Scientist: How does an antibody grip a surface where arginines and acidic residues sit side by side, next to small nonpolar groups and exposed backbone? That is the problem posed by this site on an ABC-type transport auxiliary lipoprotein component domain-containing protein from Rhodospirillales.

The target is: MVMRNTVTAALLLFVLTACTGPAAPPDAFYRIEVAAPAQRLPKPVLPGVLEVNRLTSDGVAAERAVAFARTEGGALAHYKYDFWSEPPGILLQDRLEHYLSESGLAGRVVTPELRVLSDWVLRGKVRRFEQIADRSEVVADLELAVVGARDGRLVLLETYAVRIPAASDRVEDAARAMEKAVNEIFARFLADLARASASIPLR

The starting Fv, numbered sequentially along each chain, is: VH: EVKLVESGGGLVKPGGSLKLSCTASGINFAEHRYSWVRQIPEKRLEWVASINLAGNTFYPDSVKGRFTISRDNVRNILYLQMSSLRSEDTALYYCARGFNLDYWGQGTLVTVSS VL: DIVMTQAAFSNPVTLGTSASISCRSTKSVVDSYGLNYLYWYLQKPGQSPQLLIYQVPNRASGVPDRFSSSGSGTDFTLRISRVEAEDVGVYYCAQNLTDLLTFGGGTKLEIK

Predicted structure:
Amino acid sequence: MVMRNTVTAALLLFVLTACTGPAAPPDAFYRIEVAAPAQRLPKPVLPGVLEVNRLTSDGVAAERAVAFARTEGGALAHYKYDFWSEPPGILLQDRLEHYLSESGLAGRVVTPELRVLSDWVLRGKVRRFEQIADRSEVVADLELAVVGARDGRLVLLETYAVRIPAASDRVEDAARAMEKAVNEIFARFLADLARASASIPLR
Amino acid sequence: EVKLVESGGGLVKPGGSLKLSCTASGINFAEHRYSWVRQIPEKRLEWVASINLAGNTFYPDSVKGRFTISRDNVRNILYLQMSSLRSEDTALYYCARGFNLDYWGQGTLVTVSS
Amino acid sequence: DIVMTQAAFSNPVTLGTSASISCRSTKSVVDSYGLNYLYWYLQKPGQSPQLLIYQVPNRASGVPDRFSSSGSGTDFTLRISRVEAEDVGVYYCAQNLTDLLTFGGGTKLEIK
Repeated sequence: MVMRNTVTAALLLFVLTACTGPAAPPDAFYRIEVAAPAQRLPKPVLPGVLEVNRLTSDGVAAERAVAFARTEGGALAHYKYDFWSEPPGILLQDRLEHYLSESGLAGRVVTPELRVLSDWVLRGKVRRFEQIADRSEVVADLELAVVGARDGRLVLLETYAVRIPAASDRVEDAARAMEKAVNEIFARFLADLARASASIPLR
Repeated sequence: EVKLVESGGGLVKPGGSLKLSCTASGINFAEHRYSWVRQIPEKRLEWVASINLAGNTFYPDSVKGRFTISRDNVRNILYLQMSSLRSEDTALYYCARGFNLDYWGQGTLVTVSS
Repeated sequence: DIVMTQAAFSNPVTLGTSASISCRSTKSVVDSYGLNYLYWYLQKPGQSPQLLIYQVPNRASGVPDRFSSSGSGTDFTLRISRVEAEDVGVYYCAQNLTDLLTFGGGTKLEIK
């Protein structure tokens, strides 16, 4: 009886030790921080309320998981343990709303959940938002448009595509490079929108 | 902590063959490009092979047809198979990570002499 | 093939002063997106090379801001402000525009 119990305990111990292989890494969540605009406009050039909608995403870019391609033009995949803090469309909406609010471009900048009547609507599409792992680079490609909320008048429609080198192909370095990409796109978009808005008649 | 350790160097006669290994730890090996770079003591660096994430390989003309880079993503080992070795292949051989070569091993010495 | 050219030695420098190291390529190392595929590495005595600058002008992680690089096309410069004793070593430029990597011959930095 004692010998049998000793053998059973030894077998159970071996099974437990055999199951102690490497643990899965913890999930990592990456933020994208956007610097304040270089200058605040002294007077709004897009009068009234600007509503910033969620950016739509095509398939792979809709996921919170960080997207990558092994090589340029190769198949897209997601990292298993690495995520943006929010899905790109939501993350970029939030950062863009804040960036445009800080710029003084419009009288007020809102998002749809506030249910405020808007004069202008910002819509966008995330076309690419991925790492090119083999080259230690990231690509961001955003289509951004501003239209009149009631009349559909087109103020601006542009595509902003940037490619930014990362320090390495590690995901945290790709996230830092993507942060630079977003900052560059937002600065270019603000400048273009300010120019396009300056031609709108005041009422 | 990232670690790349080369091994398999040694003395070999001209025309001989040698297989170098680079063992990686502290990284997700399969998610990186790798290269072999050699250095003649106190002289210039010379790139000799790269392998990308898709398994495509690249070589300079000086070693093309004689050297083969390969990777084992399960065992986390990078290889360099060298054949038809010449005296001018005598060098310290480094493995390096990534497109930017952002991490290097310590090197393994290959001596080709009669 | 793109040949990278460096002088073998820099002028010896006094600690705390600036040094410049030049690199020239036989062809442009700029891609169709405007990115410079030009790199700088430091090999300190008895050590493996370490990355300083990737795709000029970007500093690698942990590299002090007294290291900087400028240039475009075929002519590039690495600058070291306030040279320290630990900066002694050989500086290599390299290019990787076409996945066919080539290094310069290296420039040895010496302290007076």

Colleague: Every structure and every gain, loss or tie here is computed, not measured. At the start, VH Arg33 pairs with target Asp134, and VL Asp99 with target Arg135. VH Asn100 hydrogen-bonds to target backbone, while VL Leu35, Tyr54 and Gln55 gather around target Pro165.

Scientist: Does the mutant with VH H32K, R33A and G98N outperform the starting design?

Colleague: No, it is predicted to do far worse. VH His32 originally hydrogen-bonds to target Asp169, which VH Gly98 just grazes, and Ala33 cannot keep the salt bridge to Asp134. Losing those polar anchors may be responsible, but the mutant has no reliable pose, and the three effects cannot be separated.

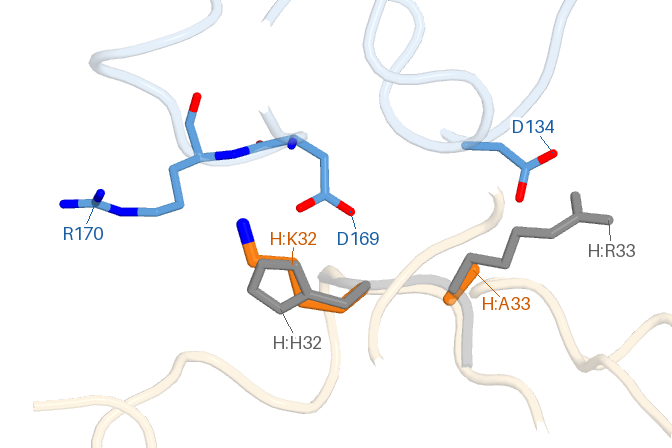
VH H32K and R33A are overlaid on the earlier pose near target Asp134, Asp169 and Arg170, with old side chains gray, new ones orange and target residues blue. Throughout, dashed lines are the polar contacts of just the one model drawn; some don't hold up in repeat predictions, and the text doesn't count them.

Scientist: Judge VH F99G with VL Y37L and N58Q: does binding drop?

Colleague: Yes, predicted binding drops sharply, and the pose is again uncertain. In the starting design, VH Phe99 and VL Tyr37 both lie against target Arg135, and Tyr37 hydrogen-bonds to it and Glu137. VL Asn58 is peripheral. Aromatic rings suit arginine's flat, charged end, so removing both is a plausible cause.

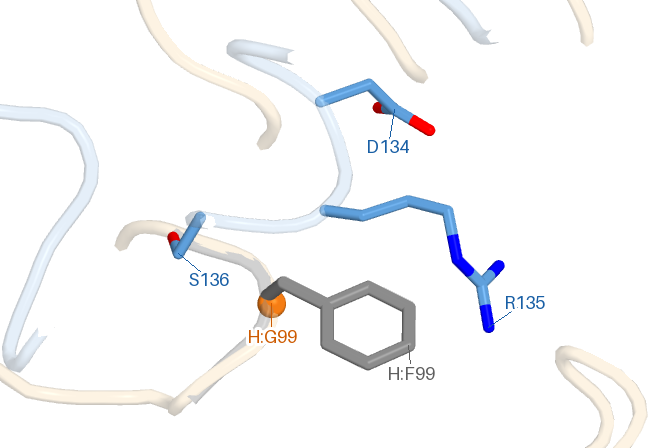
VH F99G is overlaid on the earlier pose beside target Asp134, Arg135 and Ser136.

Scientist: I'm curious whether VH E31D leaves the target bound more firmly.

Colleague: No, about as firmly in the model. This CDR-H1 glutamate only brushes target Tyr79 and Asp169, and the shorter aspartate still brushes Asp169, so little is at stake.

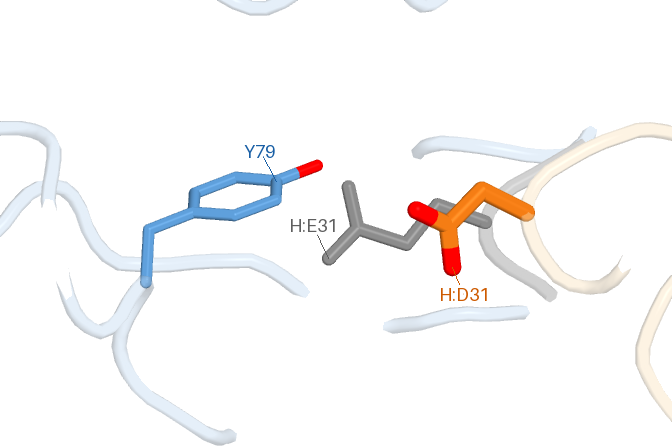
VH E31D is shown with target Tyr79.

Scientist: Does VL Y33F beat the starting design?

Colleague: No, they are predicted to perform alike. Either ring in CDR-L1 rests on target Arg163, so the hydroxyl seems dispensable in this pose.

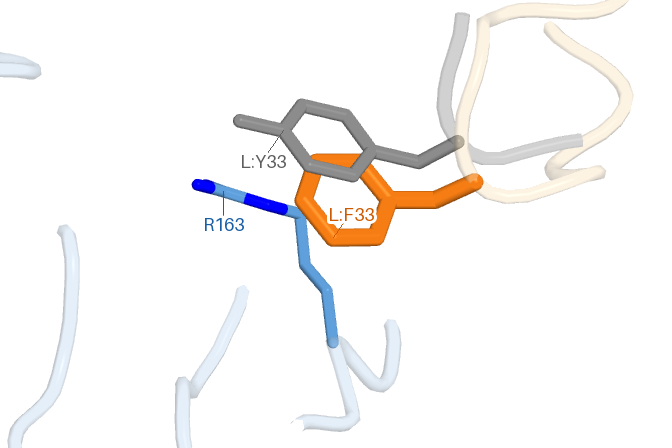
VL Y33F is shown with target Arg163.

Scientist: And VH A54D: does binding fall?

Colleague: No, it is predicted to climb. The CDR-H2 alanine hardly reaches target Thr71. Aspartate packs against that threonine, hydrogen-bonds to it and forms a salt bridge with Arg70, apparently supplying the polar partner this target loop lacked. This becomes the working design.

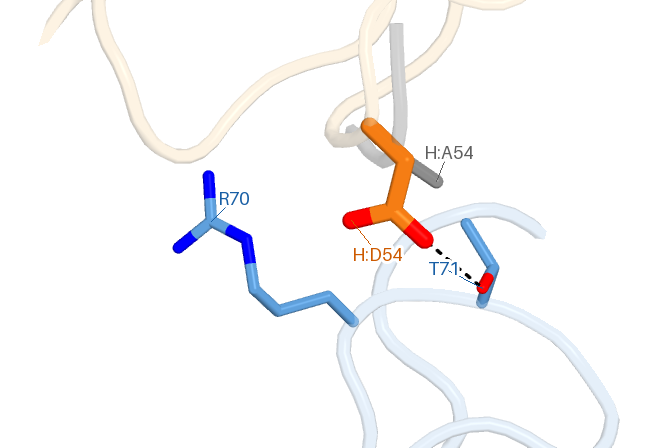
VH A54D is shown with target Arg70 and Thr71.

Scientist: Is the target held more firmly with VH N52W?

Colleague: No, far less firmly, by prediction. VH Asn52 sits against target Asp134, and tryptophan touches both Asp134 and Thr71. However, the salt bridges from VH Arg33 and Asp54 disappear, as does VL Tyr37's packing on target Arg135. The bulky ring probably pushes its neighbors out of place.

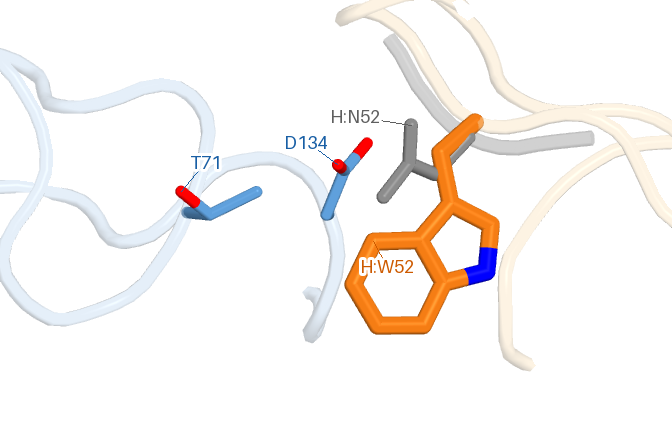
VH N52W is shown with target Thr71 and Asp134.

Scientist: Does VH N100R outperform the working design?

Colleague: Yes, it is predicted to. In CDR-H3, asparagine hydrogen-bonds to the backbone of target Ala166 and Ala167, whereas arginine bridges Ser136 and Ala166. Its reach and multiple donors likely suit those backbone carbonyls. VL Tyr33 also gains packing on target Ala161 and Val162, although VH His32 loses Asp169 and VH Asn52 leaves Asp134. Arg100 is carried forward.

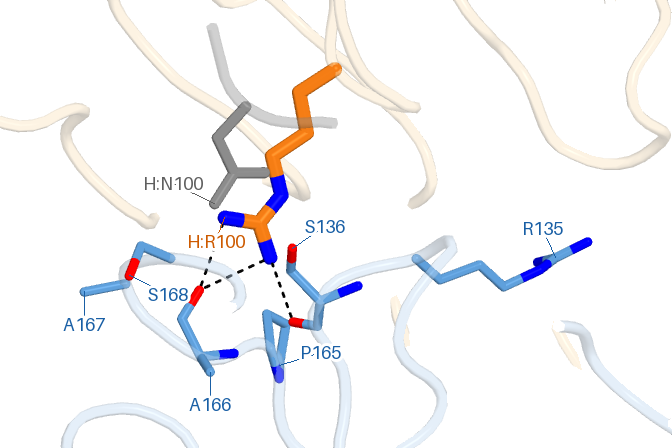
VH N100R is shown with target Arg135, Ser136 and Pro165 through Ser168.

Scientist: Judge VH F99Y: does binding suffer?

Colleague: No, computed binding holds steady. Both rings pack on target Arg135, and the hydroxyl adds no bond here. The working design keeps phenylalanine.

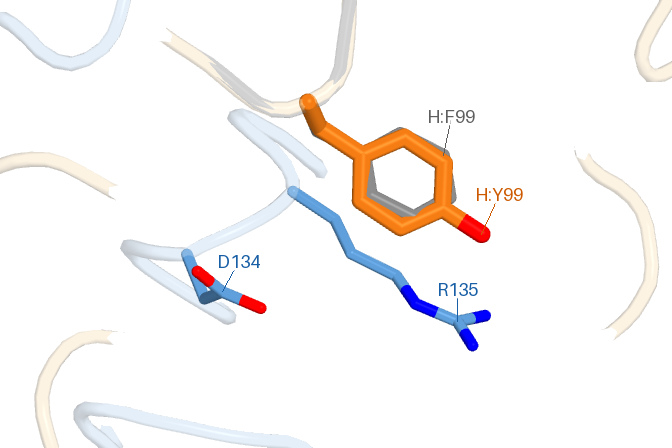
VH F99Y is shown with target Asp134 and Arg135.

Scientist: I wonder whether VH R100V gives a firmer hold.

Colleague: No, the predicted hold is much weaker. Valine's side chain cannot hydrogen-bond and merely grazes target Ala167. VH His32 and Asn52 recover their earlier contacts, but that does not compensate. Both asparagine and arginine bond to target backbone, which suggests this position needs a donor.

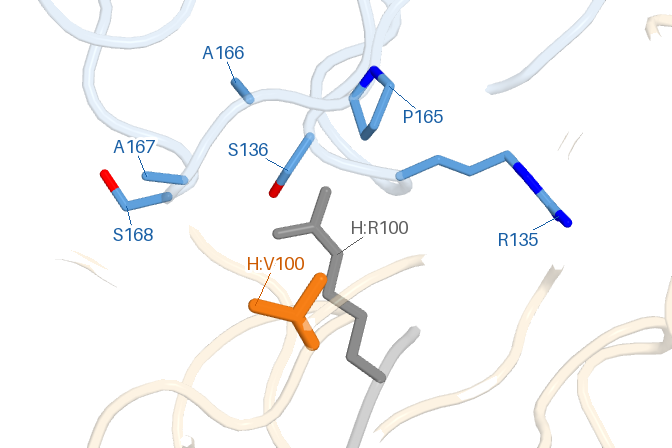
VH R100V is shown with target Arg135, Ser136 and Pro165 through Ser168.

Scientist: Does VH N52H with VL Y33M and Q55F do better than the working design?

Colleague: No, it is predicted to do far worse. VL Met33 keeps the packing on target Ala161 through Arg163, but VL Phe55 lies against Glu137 without glutamine's hydrogen bond. VH His52 loosens contact with target Thr71, and VH Leu53 and Asp54 lose their bonds to Arg70. That echoes the disruption with tryptophan at 52, though no single replacement can be blamed.

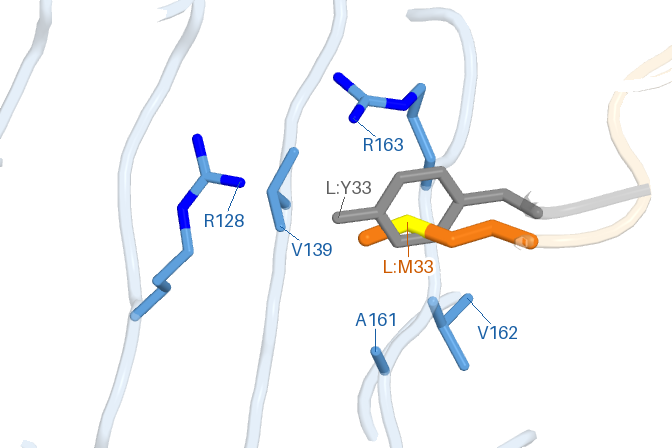
VL Y33M is shown with target Arg128, Val139 and Ala161 through Arg163.

Scientist: What about VH A30G, E31L and R33S: does binding drop?

Colleague: Yes, it drops in the model. VH positions 30 and 31 have only glancing contacts beforehand, while Arg33 both packs on target Asp134 and pairs with its charge. Serine does neither, making it the likeliest cause among the three.

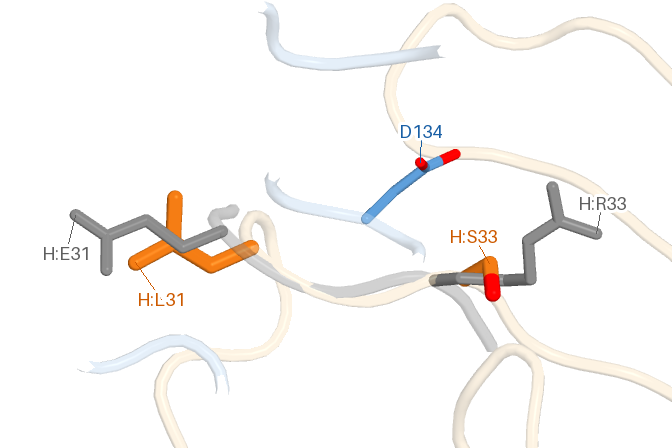
VH R33S and E31L are shown with target Asp134.

Scientist: Does VH D54N leave the target bound more firmly?

Colleague: No, just as firmly, as predicted. Asparagine trades the salt bridge to target Arg70 for a hydrogen bond and keeps the Thr71 contacts. VH His32 also regains target Asp169, and VH Leu53 picks up Ala133. Hydrogen bonding may therefore matter more than charge here. Aspartate stays.

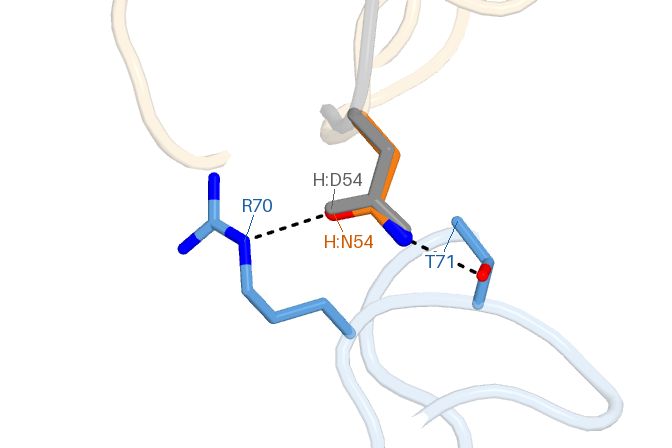
VH D54N is shown with target Arg70 and Thr71.

Scientist: Do VH G55S and F99Y with VL Q55V outperform the working design?

Colleague: Yes, the prediction improves. VH Tyr99 now hydrogen-bonds to target Arg135 as well as packing on it. VL Val55 gives up the bond to target Glu137 but stays against Pro165, a suitable nonpolar partner. VH Ser55, like glycine, makes no lasting contact. Elsewhere, VL Tyr37 packs on target Glu137, VH His32 bonds to Asp169, and VH Leu53 reaches Ala133. F99Y alone was neutral, so credit goes to the combination, and all three are carried forward.

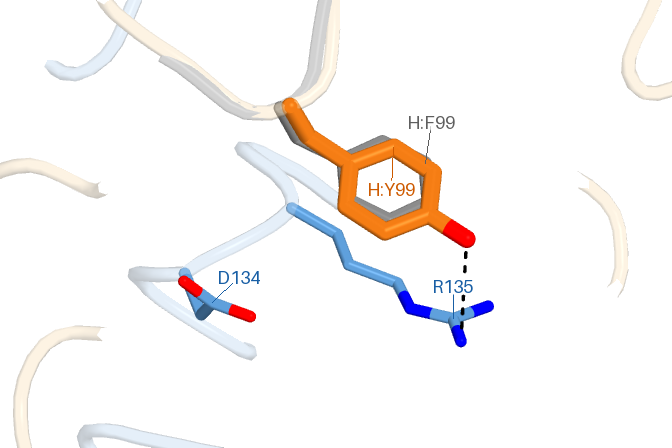
VH F99Y is shown with target Asp134 and Arg135.

Scientist: Judge VH N52H and D54E with VL Y33F: does binding weaken?

Colleague: Yes, it is predicted to. VH His52 leaves target Thr71, and Glu54 only skims Arg70 and Thr71 despite keeping the charge. VH Leu53 also loses its backbone bond to Arg70. VL Tyr33 by now hydrogen-bonds to target Arg128 and touches Val139, and phenylalanine loses both, so its earlier neutrality may no longer apply. Any of these could contribute.

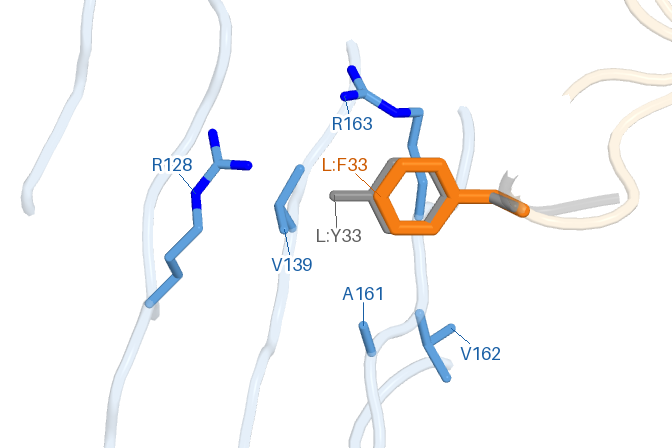
VL Y33F is shown with target Arg128, Val139 and Ala161 through Arg163.

Scientist: I'm curious whether VH Y99Q tightens the hold.

Colleague: No, the modelled hold is about the same. Glutamine loses the bond and packing to target Arg135, and VL Tyr54 loses its bond to Ala166's backbone. In exchange, VL Tyr37 packs on Arg135 again, and VL Asp99 no longer sits close to the like-charged target Asp134. These effects may cancel. Tyrosine stays.

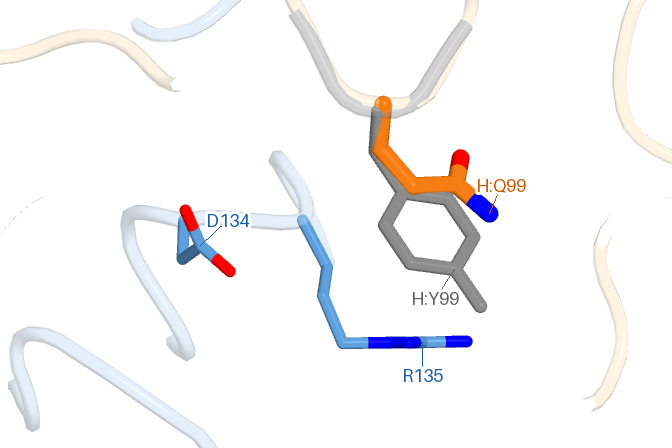
VH Y99Q is shown with target Asp134 and Arg135.

Scientist: Which design comes out best overall?

Colleague: The one carrying VH A54D, G55S, F99Y and N100R with VL Q55V. It is predicted to bind far better than the start, with a confidently modelled interface.

Its sequence is: VH: EVKLVESGGGLVKPGGSLKLSCTASGINFAEHRYSWVRQIPEKRLEWVASINLDSNTFYPDSVKGRFTISRDNVRNILYLQMSSLRSEDTALYYCARGYRLDYWGQGTLVTVSS VL: DIVMTQAAFSNPVTLGTSASISCRSTKSVVDSYGLNYLYWYLQKPGQSPQLLIYVVPNRASGVPDRFSSSGSGTDFTLRISRVEAEDVGVYYCAQNLTDLLTFGGGTKLEIK

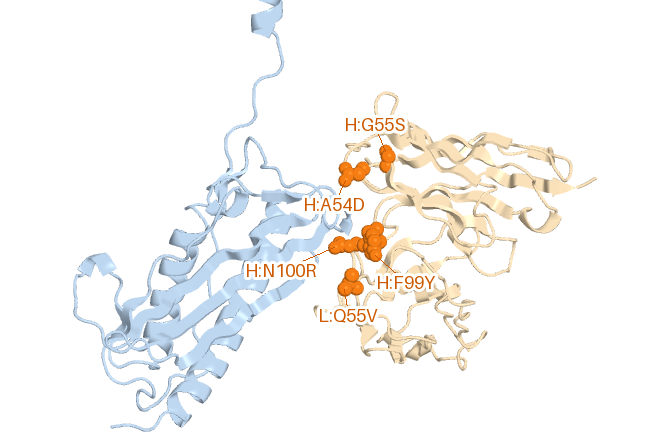
The final complex shows the target in pale blue, the binder in pale orange and the changed side chains as orange spheres.

Scientist: So what does this target want from a binder?

Colleague: The predictions favor well-placed polar side chains. At VH 100, that means a long hydrogen-bond donor, arginine, for the backbone of target Ser136 and Ala166. At VH 54, it means aspartate or asparagine for target Arg70 and Thr71. They also appear to favor keeping VH Arg33 opposite target Asp134.

On VL, the best design has Tyr37 at target Arg135 and Glu137, Tyr33 along Ala161 through Arg163, and Leu35, Tyr54 and Val55 around Pro165. VH 99 accepts phenylalanine, tyrosine or glutamine.

The predictions argue against bulky rings at VH 52, a short nonpolar residue at VH 100, and probably against stripping both aromatic neighbors from target Arg135 at once.